Minibinder substitutions against a bacterial methylated-DNA--protein-cysteine methyltransferase

Target sequence: MQVLKAPFGNLYIYADKDFLLAVSFRQIDAINAKVDDNHPILKQTTQQLDDYFSGNCRTFDLPLQPQGTQFQQQVWQQLQKIDYGTTANYGQVAAAIGNPKAVRAVGNANNKNPIVIVIPCHRVIGASGQLVGYGGGLPVKEWLLNHEQKYA

Starting binder, 68 residues: PSRELVLKFIEIYRLFKEYAKEKGLPRNLSNLFNFIYEHKKTNPDLKKAFASLSEFTLEEMQKIMSKV

Predicted starting complex, target first:
């Protein structure tokens, strides 16, 4: 585990030997990980996130293995195609994964994203542009979107 | 958060209100976070505020902001 101080508070970063597993607004007790300052993936992740917050990183190059159902993983893969400084609505994501009727399920999967920011669930908004929900709270979602617009 | 942290947060928020007025910015949490982050290198009080943000929940910060 590693802890990163973001502009809006702490991020908690978890990896196994080979993959980034989580970037979370809250510590994940179930993982029972100790702080490891020497873990290569945690170091890569903290460096790229620091660069992101400084406006110097628009794309992440990290080995991801988010844990979830097959449907959740389909949604999270689709989220990664939403470009920096752009947005998509929940219906567009549902259509893109071949399940245009599954708008609520996409919203639920979006909120269950285990690797925030790197998998850009904050870039998914309501059809009229409204900020519907976010695991870190709507002020954090607003900060992330405004930040990306500033450097787009 | 401690009484000292709350009083310090109130001082920071008052500085932010003056900054937001000057810049024509909404006085919301997103703009407060940006204010602290952008000025932490040149203002020791904002550097301390940045370091202690995790001592507050979003709801606690918004409650304090509504009273100041």
């Amino acid at each position: 585990m590693q802890v990163l101080k973001a502009p809006f508070g702490n991020l908690y970063i978890y990896a196994d030997k080979d993959f980034l597993l989580a970037v979370s607004f809250r510590q994940i007790d179930a993982i029972n990980a100790k702080v490891d300052d020497n873990h290569p993936i945690l170091k890569q992740t903290t460096q790229q996130l620091d660069d992101y917050f400084s406006g110097n990183c628009r794309t992440f190059d990290l080995p991801l293995q988010p844990q979830g159902t097959q449907f959740q993983q389909q949604v999270w893969q689709q989220l990664q195609k939403i470009d920096y400084g752009t947005t998509a609505n929940y219906g567009q994501v549902a259509a893109a994964i071949g399940n245009p009727k599954a708008v609520r399920a996409v919203g639920n999967a979006n909120n269950k994203n285990p690797i925030v920011i790197v998998i850009p669930c904050h870039r998914v908004i309501g059809a009229s542009g409204q900020l519907v929900g976010y695991g870190g709270g709507l002020p954090v979602k607003e900060w992330l979107l405004n930040h990306e617009q500033k450097y787009a | 958060p401690s009484r000292e942290l709350v009083l310090k947060f109130i001082e920071i928020y008052r500085l932010f209100k003056e900054y937001a007025k000057e810049k024509g910015l909404p006085r919301n949490l997103s703009n407060l976070f940006n204010f602290i982050y952008e000025h932490k290198k040149t203002n020791p009080d904002l550097k301390k505020a940045f370091a202690s943000l995790s001592e507050f929940t979003l709801e606690e910060m918004q409650k304090i902001m509504s009273k100041v």

The site combines a strand and loop near the target's N-terminus (K5 to N10), helical F53 and S54, and a later loop and helix (G136 to Y151). In the starting design, binder helix 2 presented L29, S30, F33, Y37 and E38 to this surface, helix 3 presented F50, A51, L53 and S54, and helix 4 added L58.

All complex structures were predicted, and effects on binding were judged from their computed interfaces rather than measured. Each variant was made from the current lead, initially the starting design, and compared with it.

Variant 1. A51D, in binder helix 3, was predicted to boost binding and became the current lead. Both alanine and aspartate hydrogen-bonded to target K5 through the backbone, so the contacts showed no clear cause. A negative charge beside the lysine plausibly added electrostatic attraction.

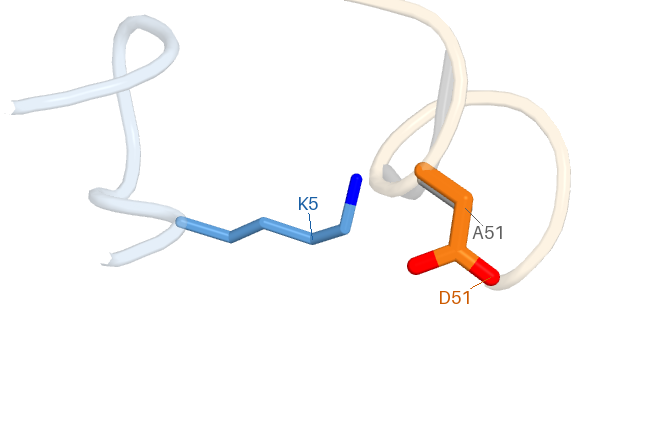
A51D beside target K5, with the old side chain in gray, the new one in orange and target residues in blue. These views use one predicted model apiece and draw its polar contacts as dashes; only those that persist from model to model count as bonds in the text.

Variant 2. With F50L, also in helix 3, the modelled interface deteriorated sharply. Phenylalanine had rested against target K5 and A6, whereas leucine met P7 instead. The smaller, branched side chain apparently could not cover the same stretch of target.

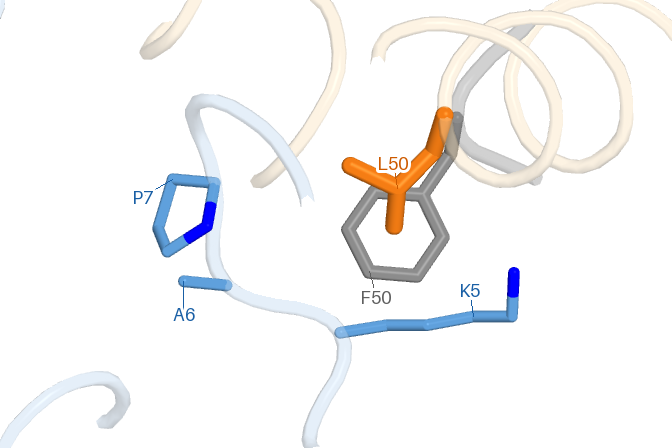
F50L with target K5, A6 and P7.

Variant 3. F33N, in helix 2, was expected to hurt binding badly. The phenylalanine had lain against target P7 and F8, and with asparagine the binder could not be placed reliably. A small polar amide is probably a poor partner for those two nonpolar rings.

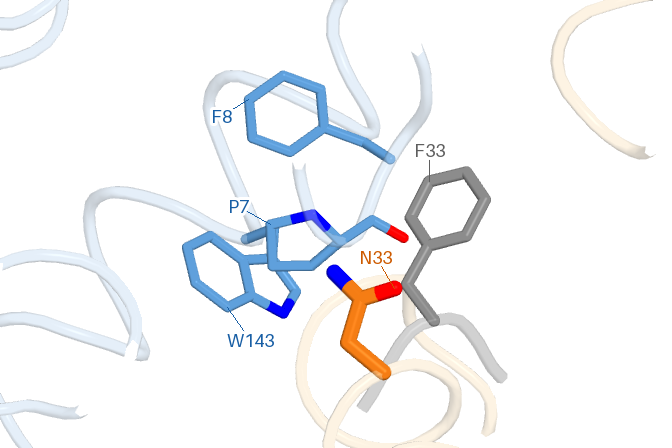
F33N laid onto the earlier design's pose, with target P7, F8 and W143.

Variant 4. S30G, in helix 2, was inferior by the score. Serine had fitted against target E142 and W143, while glycine only grazed W143. Binder F33 and N34 picked up contacts with W143, but binder L53 lost target F8. Removing the side chain likely loosened the fit, and glycine also tends to destabilize helices.

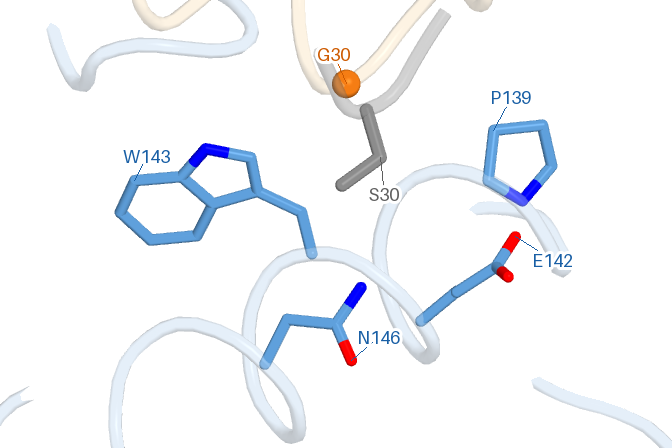
S30G with target P139, E142, W143 and N146.

Variant 5. F50M was predicted to diminish binding. Methionine kept the contacts with target K5 and A6 and reached P7 as well, while binder F33 lost its own contact with P7. A flexible chain may cover this spot less snugly than a flat ring, even when it touches more residues.

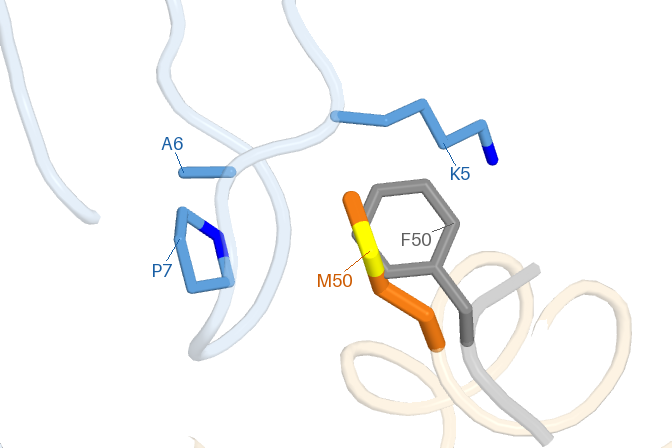
F50M with target K5, A6 and P7.

Variant 6. F50I was predicted to be severely damaging. The complex had no dependable arrangement once isoleucine replaced the ring against target K5 and A6. As with leucine, hydrophobicity alone seemed insufficient.

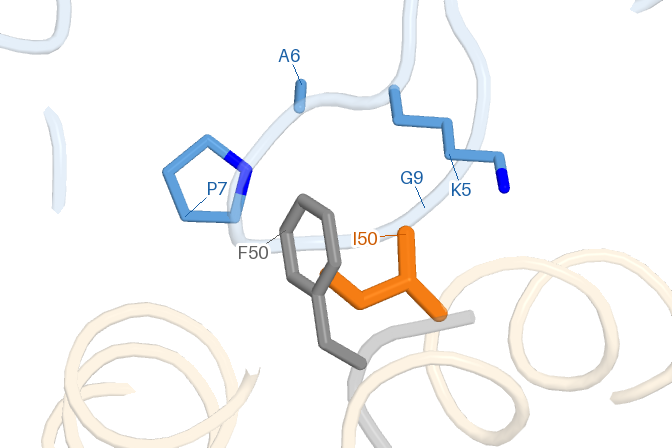
F50I with target K5, A6, P7 and G9.

Variant 7. Y37W, in helix 2, improved the modelled interface and joined D51 in the current lead. Tryptophan kept the tyrosine's contacts with target P7 and F53 and added a hydrogen bond to the backbone of target F53. Binder F33 no longer touched P7. The indole offers both a broad nonpolar face and an NH donor, which probably suited a spot where nonpolar side chains adjoin an available backbone carbonyl.

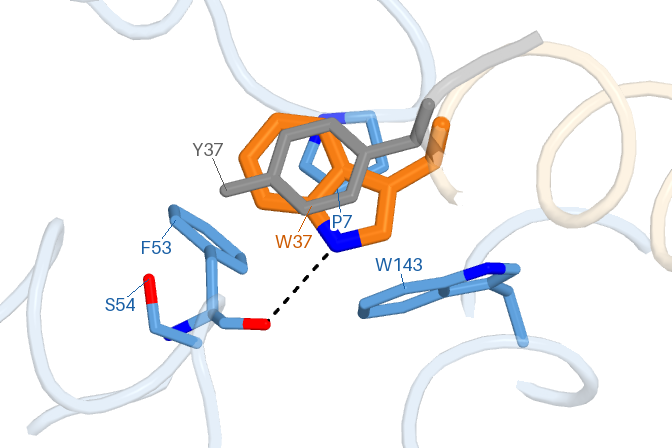
Y37W with target P7, F53, S54 and W143.

Variant 8. F50P was far inferior by the score. Proline still met target K5 and A6 and added G9. In helix 2, binder F33 gained contacts with target P7, P139 and W143, while binder S30 lost a hydrogen bond to the W143 backbone. These distant changes suggest a shifted pose, perhaps because proline both removed the aromatic ring and strained helix 3.

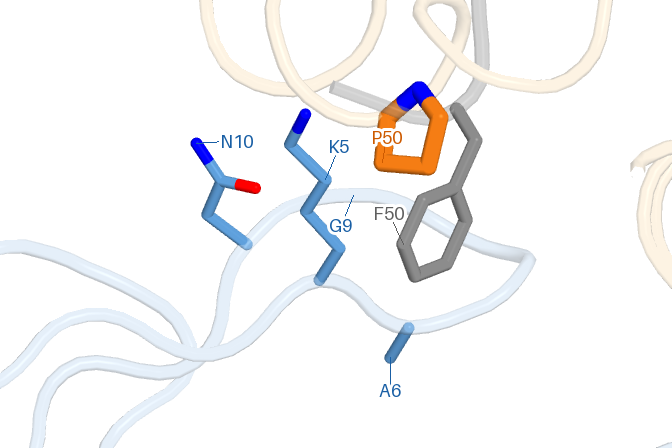
F50P with the old binder laid onto the new pose, showing target K5, A6, G9 and N10.

Variant 9. D51E was predicted to be tolerated, with no real gain or loss, so D51 stayed. In the current lead, the aspartate formed a salt bridge with target K5, whereas glutamate made a backbone hydrogen bond to it. Keeping a negative charge nearby may have mattered more than the exact pairing.

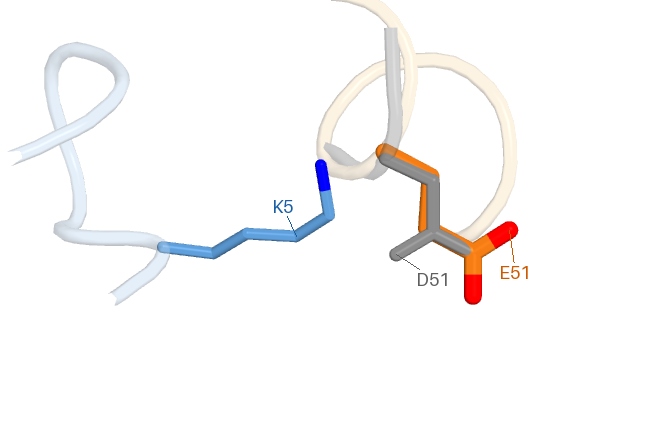
D51E with target K5.

Variant 10. D51A, which restored the starting residue with W37 now present, was expected to hurt binding greatly. The salt bridge gave way to a faint contact with target K5, and a new hydrogen bond from binder N28 to target E142 did not compensate. Together with variants 1 and 9, this supported a preference for an acidic residue here.

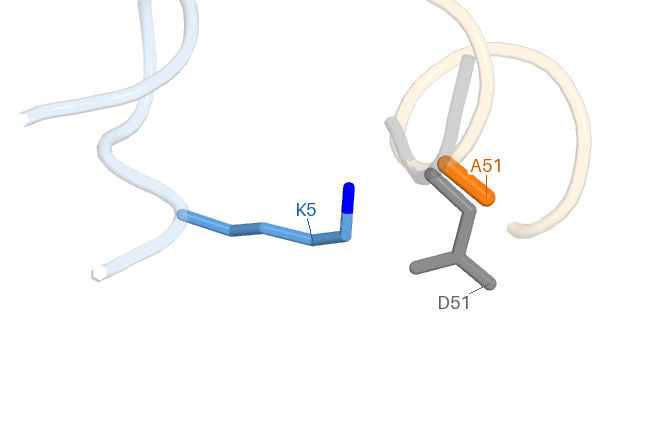
D51A with target K5.

Variant 11. L53R, in binder helix 3, made the modelled interface deteriorate. Arginine retained leucine's contact with target F8 and added a hydrogen bond to its backbone, and binder S54 gained one to the backbone of target N10. The contacts alone did not explain the decline. One possibility is the cost of partly burying a charge beside an aromatic ring.

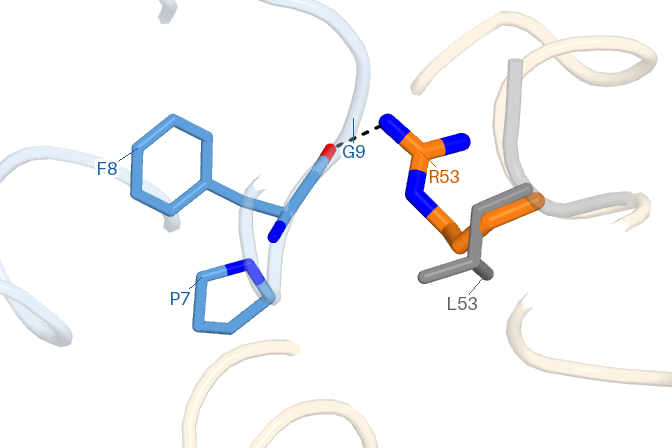
Binder L53R with target P7, F8 and G9.

Variant 12. F50I, now on the lead carrying W37, was predicted to diminish binding. A pose was obtained this time, but isoleucine only brushed target K5 and A6. Binder W37 gained a contact with A6 and binder D51 settled against K5, yet these neighbours apparently could not replace the phenyl ring.

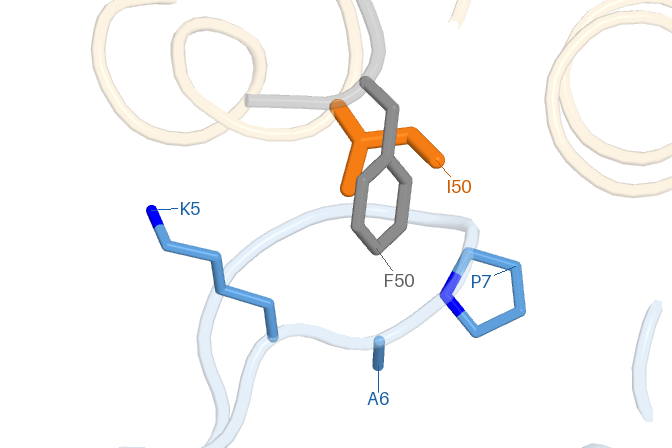
F50I with target K5, A6 and P7.

Variant 13. F50D was predicted to be highly damaging. Aspartate traded the ring's contacts with target K5 and A6 for a salt bridge to K5, and binder W37 lost its nonpolar contact with target F53. The charge that suited position 51 thus seemed a poor exchange for nonpolar surface one residue earlier.

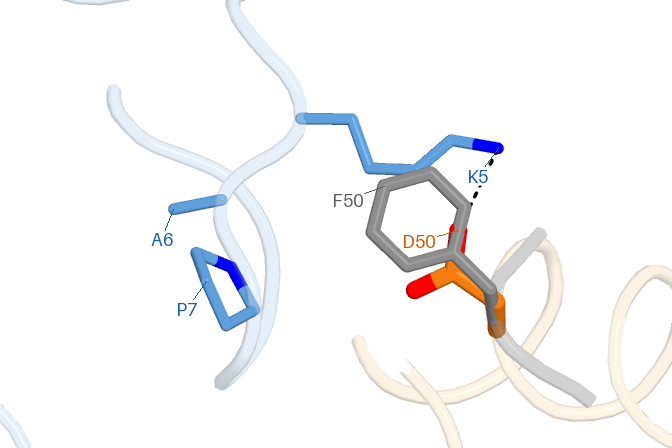
F50D with target K5, A6 and P7.

Variant 14. With S30L, the modelled interface deteriorated greatly. Leucine touched target E142, W143 and also N146, but lacked the serine's hydrogen bond to the W143 backbone. New contacts from binder F33 and N34 to W143, and from binder S54 to target N10, did not offset the change. Since glycine also fell short, this position probably favors a small side chain with a hydroxyl.

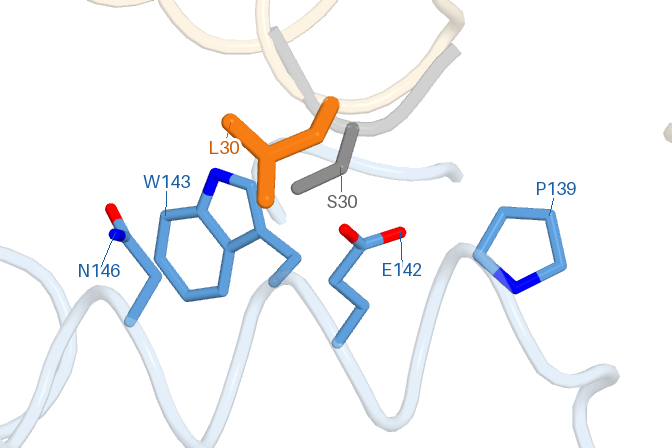
S30L with target P139, E142, W143 and N146.

Variant 15. F33I was far inferior by the score. In the current lead, the phenylalanine lay against target F8, and with isoleucine no trustworthy binding arrangement emerged. Isoleucine is nonpolar, so the requirement here likely extends to shape or aromatic contact.

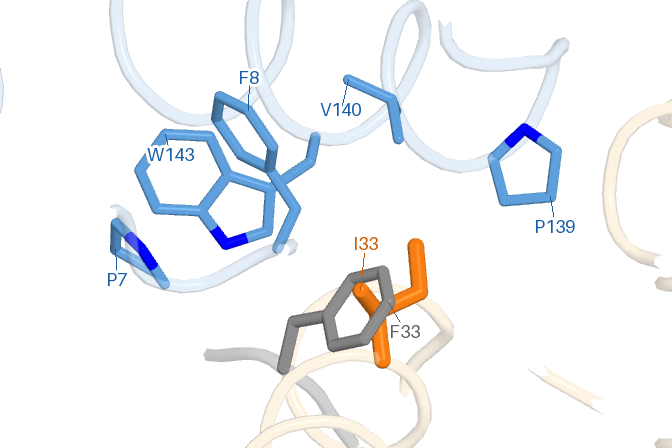
F33I with target P7, F8, P139, V140 and W143.

Variant 16. F50W was expected to hurt binding severely. The binder's placement became uncertain, leaving no reliable contacts to compare with those of phenylalanine at target K5 and A6. Tryptophan kept aromatic character but may have been too large for the space.

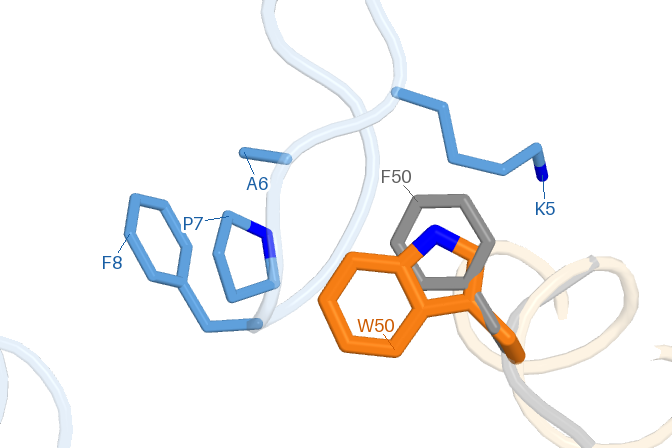
F50W with target K5, A6, P7 and F8.

Variant 17. F33W was predicted to diminish binding drastically. With the larger ring in place of the phenylalanine against target F8, the model could not settle on a credible complex. Taken with asparagine and isoleucine, this suggested a space closely matched to a single phenyl ring.

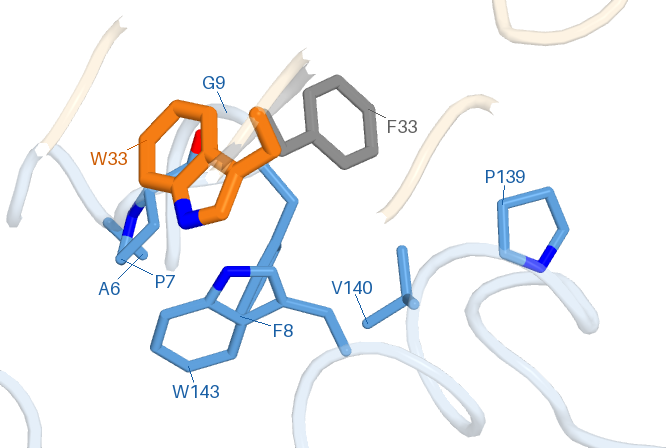
F33W laid onto the earlier design's pose, with target A6, P7, F8, G9, P139, V140 and W143.

The best design overall was variant 7, carrying A51D and Y37W. It was far superior to the start by the score, and its interface was predicted with confidence.

Final binder sequence: PSRELVLKFIEIYRLFKEYAKEKGLPRNLSNLFNFIWEHKKTNPDLKKAFDSLSEFTLEEMQKIMSKV

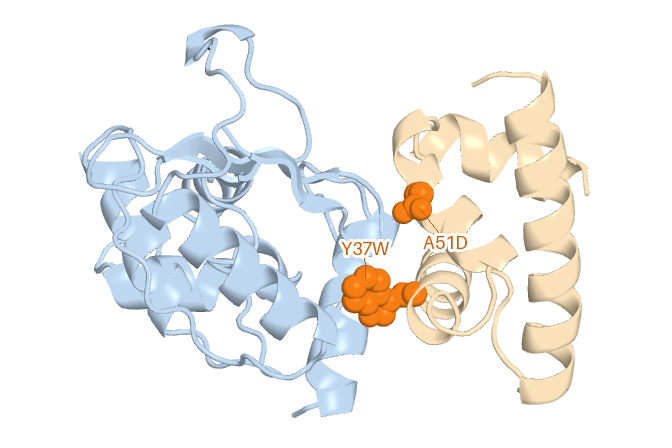
The whole final complex, with the target in pale blue, the binder in pale orange and the side chains that differ from the start as orange spheres.

What this target wants from a binder

The predictions favor phenylalanine at binder position 33, against target F8, and at position 50, against target K5 and A6. Every replacement tried at either position was expected to weaken binding, including the larger aromatic tryptophan. At position 37, by contrast, they favor tryptophan over tyrosine, lying against target P7 and F53 and hydrogen-bonding to the F53 backbone.

They also favor an acidic residue at binder position 51 beside target K5, with aspartate and glutamate about equal. Serine was preferred at position 30, against target E142 and W143, and leucine over arginine at position 53, against target F8.

The remaining contacts in the final model were not tested by substitution. Binder L29 met target P139, binder L58 met target G137, P139 and V140, binder S54 met target N10, and binder E38 formed a salt bridge with target K150.

The predictions argue against resizing either phenylalanine, putting polar or charged groups in place of the nonpolar residues at 33, 50 or 53, removing the charge at 51, and using glycine or a bulky hydrophobic residue at 30. Extra contacts were an unreliable guide: several variants gained hydrogen bonds or a salt bridge and were still predicted to bind less well.